# Designing a minibinder for a heptose phosphatase

A binder at this site faces a mixed chemical problem: arginines, acidic side chains and exposed backbone lie among small nonpolar patches. Polar groups that lose their water need new partners, while the patches need side chains of matching shape.

The target is D,D-heptose 1,7-bisphosphate phosphatase from Actinomycetes, and the binder is a helical protein of 68 residues. All structures and binding outcomes here come from computation, not from measurement.

Target sequence: MARTSRTDATPSRASRRAQVPAGPVRRPEAVLFDRDGTLCVDLPYNGDPRRVRPTATAAAALARLRSAGVPTAVVSNQSGVGRGLITMDQVEAVNRRLGELLGGLGPVLVCPHLPADGCGCRKPAPGLLVAAAARLGVPPERCAVVGDIGADMAAALAVRARGVLVPTPVTRAEEVAAAPETATDLLAAVELLLTGPAPAAPRQPQPQPWPWPRAVPA

Starting binder: MKIEELDLTPETLRRLARQNPAWYFVLWREMGREAFERLLDRAFSEDPAWAVELLRRMRAVEEGEGEL

The predicted pose of the binder on its target:
Amino acid sequence: MARTSRTDATPSRASRRAQVPAGPVRRPEAVLFDRDGTLCVDLPYNGDPRRVRPTATAAAALARLRSAGVPTAVVSNQSGVGRGLITMDQVEAVNRRLGELLGGLGPVLVCPHLPADGCGCRKPAPGLLVAAAARLGVPPERCAVVGDIGADMAAALAVRARGVLVPTPVTRAEEVAAAPETATDLLAAVELLLTGPAPAAPRQPQPQPWPWPRAVPA
Amino acid sequence: MKIEELDLTPETLRRLARQNPAWYFVLWREMGREAFERLLDRAFSEDPAWAVELLRRMRAVEEGEGEL
Repeated sequence: MARTSRTDATPSRASRRAQVPAGPVRRPEAVLFDRDGTLCVDLPYNGDPRRVRPTATAAAALARLRSAGVPTAVVSNQSGVGRGLITMDQVEAVNRRLGELLGGLGPVLVCPHLPADGCGCRKPAPGLLVAAAARLGVPPERCAVVGDIGADMAAALAVRARGVLVPTPVTRAEEVAAAPETATDLLAAVELLLTGPAPAAPRQPQPQPWPWPRAVPA
Repeated sequence: MKIEELDLTPETLRRLARQNPAWYFVLWREMGREAFERLLDRAFSEDPAWAVELLRRMRAVEEGEGEL
């Protein structure tokens, strides 16, 4: 006996169901951000806090997460330290300035190693994510990771965390195509994480109108 | 080649960085941070596409496809 129960589901449930499963339905318990190219404009080996420039929606994105009660941390590869181009004190000064500009970052974890050092912390290895999740008291698989390149997505995959790619002009097309989820900017990424897929947001790199910040005179 | 023998214009800097990114960081150390950063900012202003190219090359170095 076939009848339309609930009436307004008159098209069969089969015809209304999405053919592809929806993305993850659970809101992350924490968000782990890449720094360069994600929270701030990428300036290679920057050790000068006066040159820190947040990306256009970084402040709004972090404010949105604070309002939702979702803790954050930053996980950053800083090979400039291992290369002798900047010091850990300079890294800390840049991170402190970024926190001042964004209203707080949460814990900031840094890998100082060279790519050839074979460490467990440099992304795409998962060590920074594991440590950040532990600092927040959240299992890594219940975190989301937001970054601009495939190394961020690979680190997320290694711990079964949700990954959202926010491309820049240096993000490769194959990284965009392979990303589990993408967003046009950081606020869109956060809205996707908190409420589900953003309506009508296309998957494409978002150009930066100014590639290099300048130091602001004291 | 010695730093004092180079013509350190924005065009020279862009040429050296395309040939060998390590000259970028040698110049950083030798000129002092502020002078080098002003020269670099001027060069990027004149050729923003080069800034993206440099970032792509630096990324390749960071992935083990080159050396500083």

Each round mutates the current lead, the best design so far, and is compared with it. Residues belong to the binder unless identified as the target's.

## Helix 3 and the target's arginines

Problem 1. What does E34R, a charge reversal in helix 3, do?

Solution. E34R is predicted to improve binding and is kept. E34 has no steady partner, and R34 lies near the like-charged target R50, which does not explain the gain. The benefit may be indirect: Y24 gains a hydrogen bond to the backbone of target P44, and F44 settles against that proline.

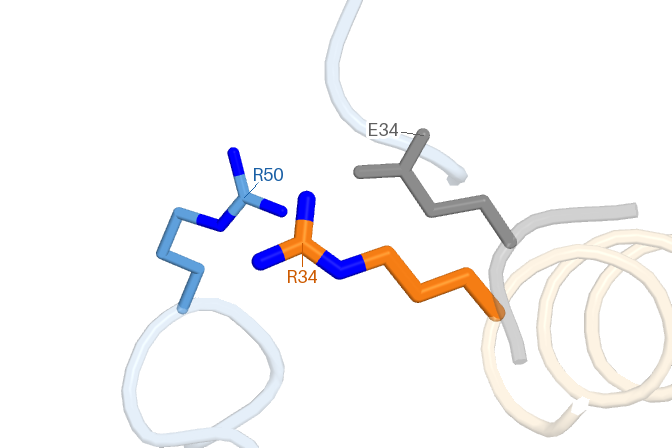
E34R beside target R50, with the old side chain gray, the new one orange and target residues blue. Here and below, any dashes link polar atoms that lie close in one sampled model; a bond that most other predictions lack is treated as absent in the text.

Problem 2. Does shortening an acid with E37D matter?

Solution. E37D is computed to be neutral and is set aside. Either acid forms a salt bridge with target R51. Aspartate avoids the like charge of target D48, but W28 and F44 lose contact with target Y45 and P44, respectively.

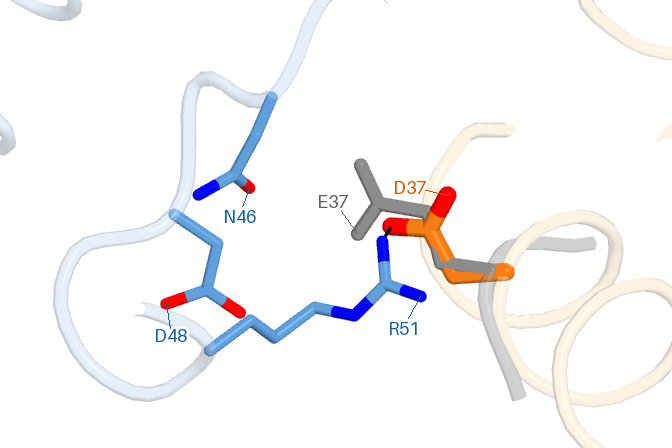
E37D with target N46, D48 and R51.

Problem 3. What about lengthening a nearby acid with D41E?

Solution. D41E is predicted to impair binding severely, so D41 stays. The aspartate pairs with target R51, whereas the variant cannot be placed reliably. Since the charge is unchanged, reach or geometry probably matters.

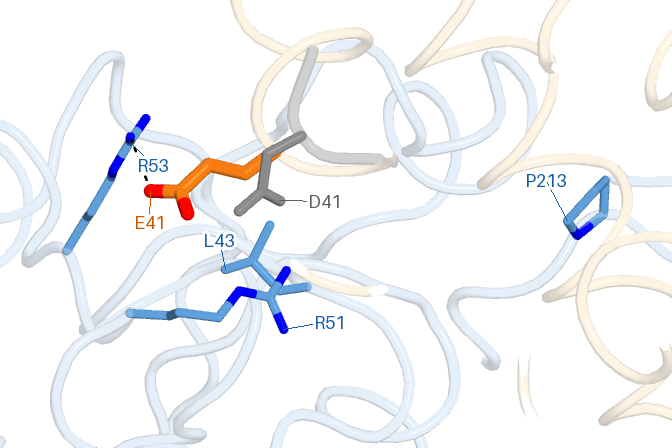
D41E with target L43, R51, R53 and P213.

## Helix 4 and its neighbors

Problem 4. Can lysine stand in for arginine in R59K?

Solution. R59K is computed to be unfavorable and is dropped. R59 lies against target I149 and V170, hydrogen-bonds to the latter's backbone and pairs with target E175. The variant has no dependable bound structure. Lysine may lack the spread of hydrogen-bond donors needed here.

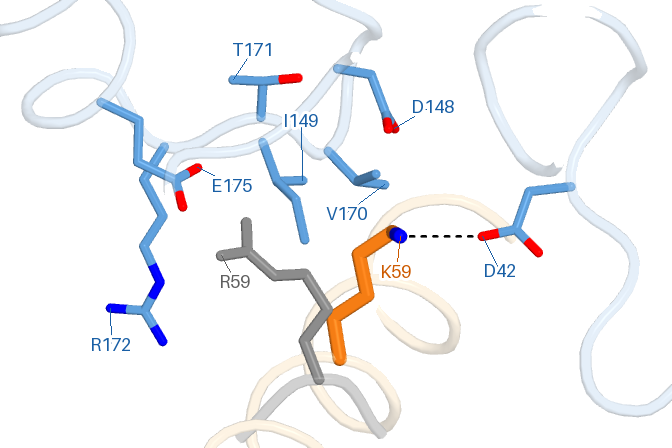
R59K among target residues including I149, V170, R172 and E175.

Problem 5. How does E37D fare alongside L54F?

Solution. The pair is predicted to improve binding, and both enter the current lead. D37 retains the salt bridge to target R51. F54 grazes target P44, where L54 had no steady contact, and Y24 stops packing there. Because E37D alone is neutral, L54F probably contributes, though its faint contact explains little.

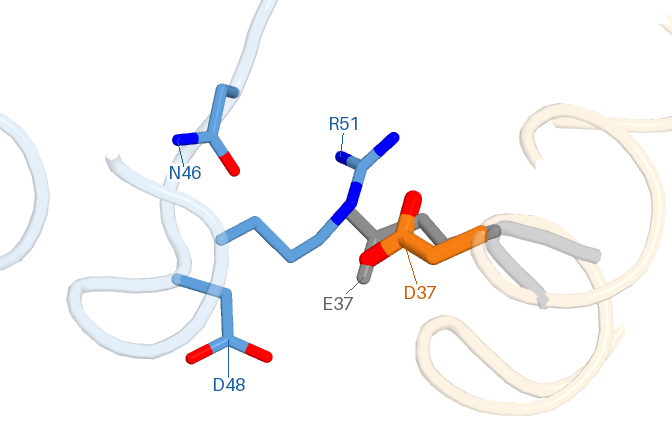
E37D with target N46, D48 and R51.

Problem 6. What follows from combining R59E and E62D?

Solution. Together they are computed to be strongly unfavorable and are discarded. No reliable complex emerges. In the current lead, E62 hydrogen-bonds to target Y45 and S79 and forms salt bridges with target R83 and R122. Aspartate may fall short of these partners, and E59 may repel target E175, but the effects cannot be separated.

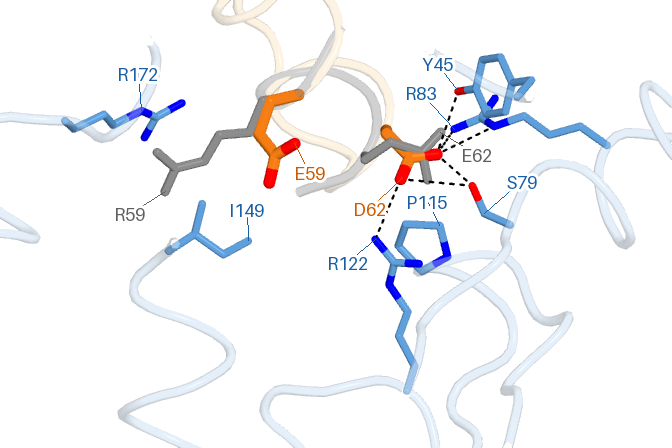
E62D and R59E with target residues including Y45, R83, R122 and R172.

Problem 7. What happens when F25L removes a ring and V61F adds one?

Solution. Predicted binding is about the same, and neither is kept. L25 still meets target Y45 but gives up target L85, while F61 rests on target R83, which valine only brushes. E62 loses its backbone hydrogen bond to target R122. Gains and losses may cancel.

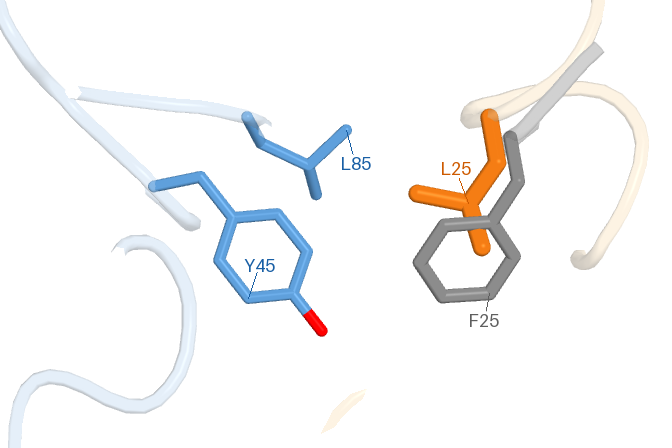
F25L with target Y45 and L85.

Problem 8. How does the binder respond to R56E with R59A?

Solution. This combination is predicted to impair binding greatly and is rejected. R56 and R59 hydrogen-bond to the backbone of target P169 and V170, respectively. Neither new side chain can donate such a bond, which may be why the variant finds no convincing placement.

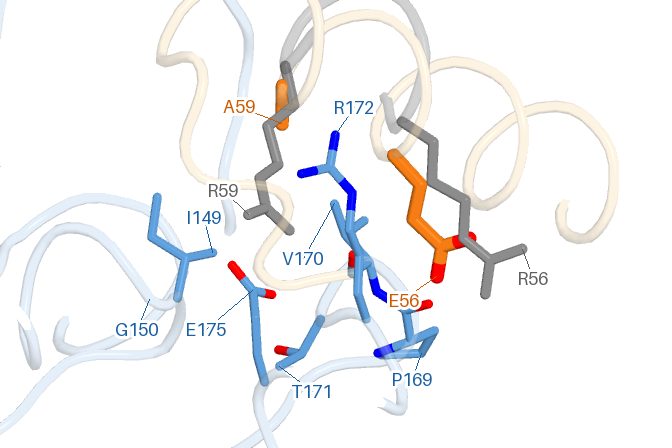
R59A and R56E laid onto the earlier design's pose, near target P169, V170, R172 and E175.

Problem 9. Does the extra carbon of V52I make a difference?

Solution. V52I leaves predicted binding essentially unchanged, so the current lead stands. Both side chains sit against target P169, and isoleucine reaches no new partner.

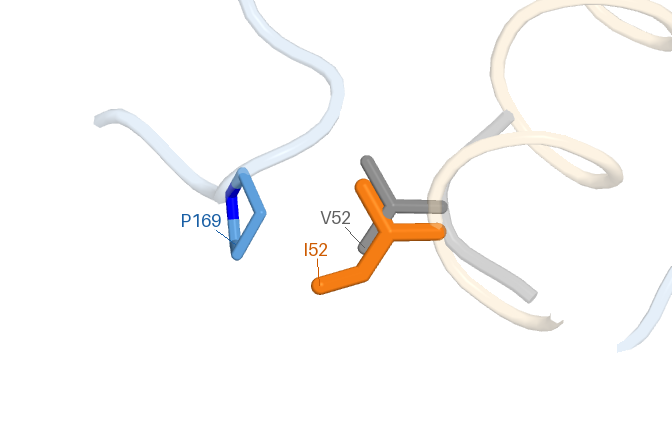
V52I with target P169.

## Acids and aromatics around target R51 and Y45

Problem 10. What does D41E do with D37 and F54 in place?

Solution. D41E is again computed to be strongly unfavorable and is dropped. This time E41 keeps the salt bridge to target R51, while F44 loses target L43. The longer acid may disturb nearby packing, though the contacts hardly explain so large a penalty.

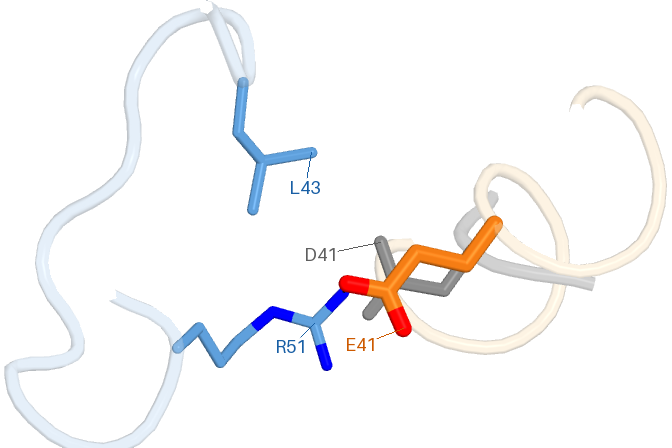
D41E with target L43 and R51.

Problem 11. What is the joint effect of W28F, D37E and V61W?

Solution. The set is computed to be neutral and is not adopted. F28 covers target Y45 and L85 as tryptophan does, and E37 still pairs with target R51. W61 makes fuller contact with target R83, while E62 loses its backbone hydrogen bond to target R122, echoing round 7.

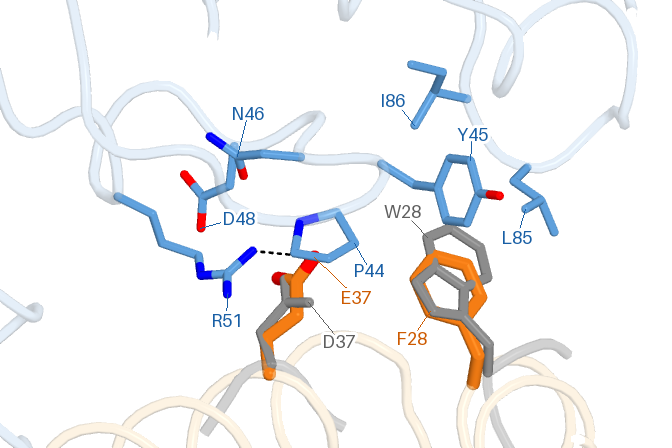
D37E and W28F with target residues including Y45, D48, R51 and L85.

Problem 12. What if E62L replaces an acid with a hydrocarbon?

Solution. E62L is predicted to impair binding sharply, so glutamate stays. Leucine preserves the contact with target Y45 and the backbone bond to target R122. It forfeits the hydrogen bonds to target Y45 and S79 and the salt bridges to target R83 and R122, and M58 loses target Y45. This polar pocket appears to need a carboxylate.

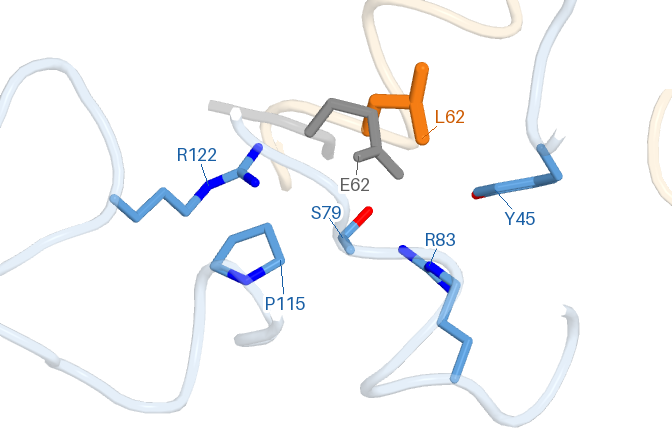
E62L with target Y45, S79, R83, P115 and R122.

## The target loop from D42 to Y45

Problem 13. How do F44R, V52I and L55N perform together?

Solution. They are computed to be favorable, and all are carried forward. Compared with leucine, N55 gives up target V170 but stays against target P44 and hydrogen-bonds to the backbone of target D42. R44 retains target L43 while losing target P44, and I52 still meets target P169. The new hydrogen bond is a plausible benefit, but no variant isolates it.

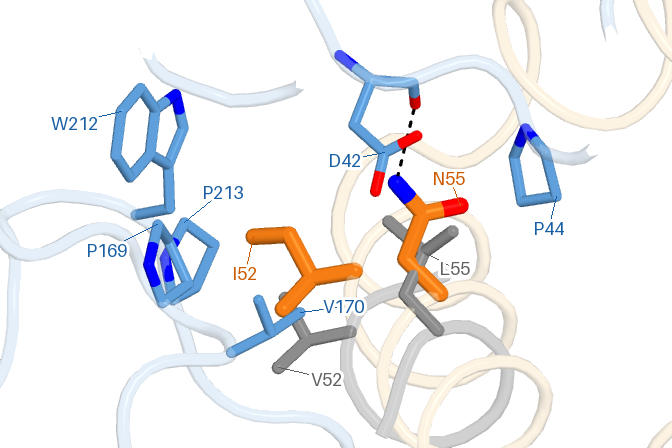
L55N and V52I with target residues including D42, P44, P169 and V170.

Problem 14. What comes of Y24Q in helix 2?

Solution. Y24Q makes little difference to predicted binding and is not kept. Y24 bonds to the backbone of target P44 and leans on target Y45, whereas Q24 has no lasting partner. Those tyrosine contacts therefore seem dispensable.

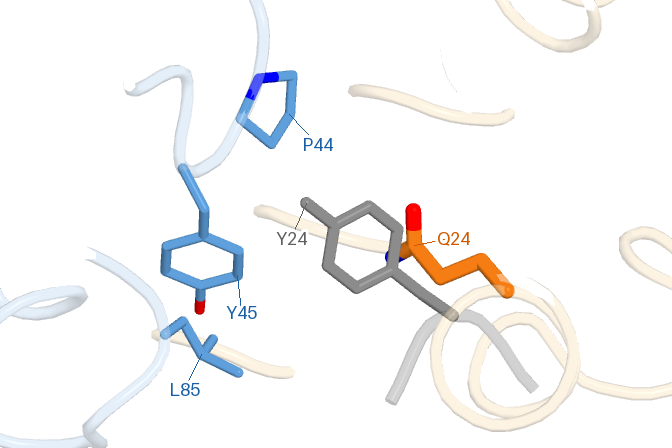
Y24Q with target P44, Y45 and L85.

Problem 15. What results from L40D plus M58V?

Solution. These mutations are predicted to improve binding and join the current lead. L40 only skims target R51, but D40 forms a salt bridge with it. V58 keeps methionine's contacts with target P44 and Y45. Elsewhere, L68 reaches target R83, Y24 loses its loop contacts, and R33 loses a hydrogen bond to the backbone of target L85. The added charge pairing may help, although neither mutation is tested alone.

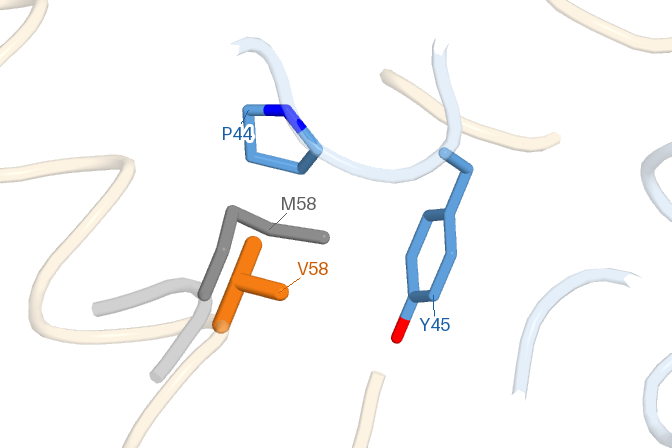
M58V with target P44 and Y45.

## The flanks near target R172 and L85

Problem 16. What does I52V do when paired with E63K?

Solution. The computed effect is neutral, and the current lead is unchanged. V52 still touches target P169. E63 pairs with target R172 near the like-charged target E175, and K63 reverses those roles, perhaps an even exchange. R59 also trades some contacts for salt bridges with target D42 and D148.

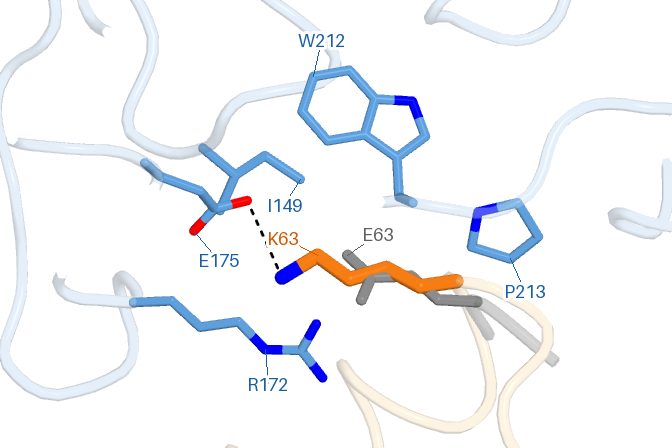
E63K with target residues including I149, R172 and E175.

Problem 17. How do F25I and R44L affect the complex?

Solution. They are predicted to impair binding heavily, and neither is retained. I25 holds target L85 but loses target Y45, and L44 scarcely reaches target L43, against which arginine rests. Poorer packing on this loop is a likely cause, with either mutation or both responsible.

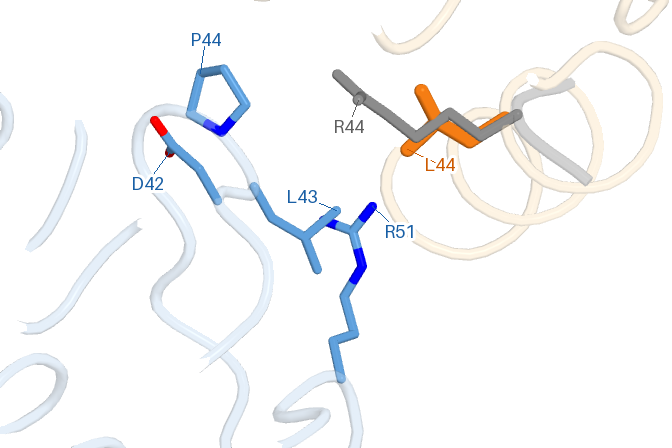
R44L with target D42, L43, P44 and R51.

Problem 18. What happens with W28M, A35E, V58M and G66I?

Solution. The group is computed to be favorable and is adopted. M28 preserves the contacts with target Y45 and L85, while M58 keeps target P44 but loses target Y45. Positions 35 and 66 have no steady partners before or after. R29 and R33 gain hydrogen bonds to the backbone of target R83 and Y45, respectively, and L68 leaves target R83. A small repositioning may explain the gain, but no single mutation can be credited.

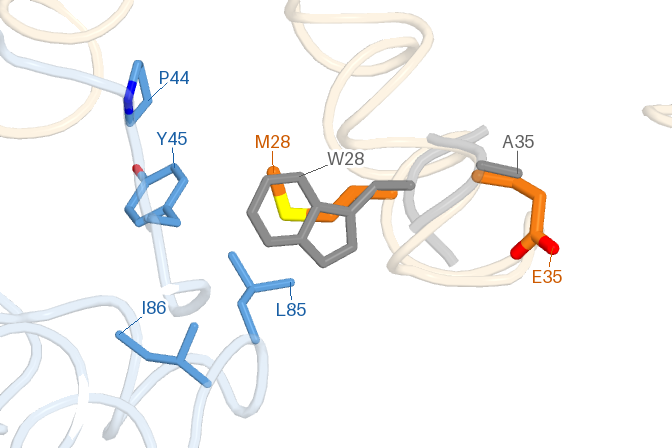
W28M and A35E with target P44, Y45, L85 and I86.

## The whole interface

The best design comes from round 18 and is predicted to bind far better than the start. It carries W28M, E34R, A35E, E37D, L40D, F44R, V52I, L54F, L55N and G66I, with position 58 back at methionine.

Final binder: MKIEELDLTPETLRRLARQNPAWYFVLMREMGRREFDRLDDRARSEDPAWAIEFNRRMRAVEEGEIEL

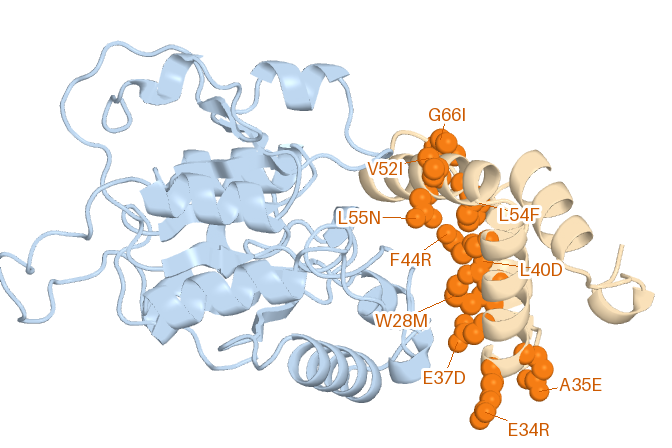
The final complex, with the target pale blue, the binder pale orange and side chains that differ from the start as orange spheres.

On helix 4, the predictions favor glutamate at 62 for the pocket of target Y45, S79, R83 and R122, and arginine at 59 for target V170 and E175. R56 and N55 supply hydrogen bonds to the target's backbone, though neither is tested alone. On helix 3, they favor acids around target R51: aspartate at 41, either acid at 37, and probably aspartate at 40.

Target L43, P44, Y45 and L85 appear to want side chains that reach and cover them, such as F25, M28, R44 and M58. Positions 24, 28, 52, 61 and 63 tolerate the alternatives tried. The predictions argue against lengthening D41, removing the carboxylate at 62, combining F25I with R44L, or replacing R59, even with lysine.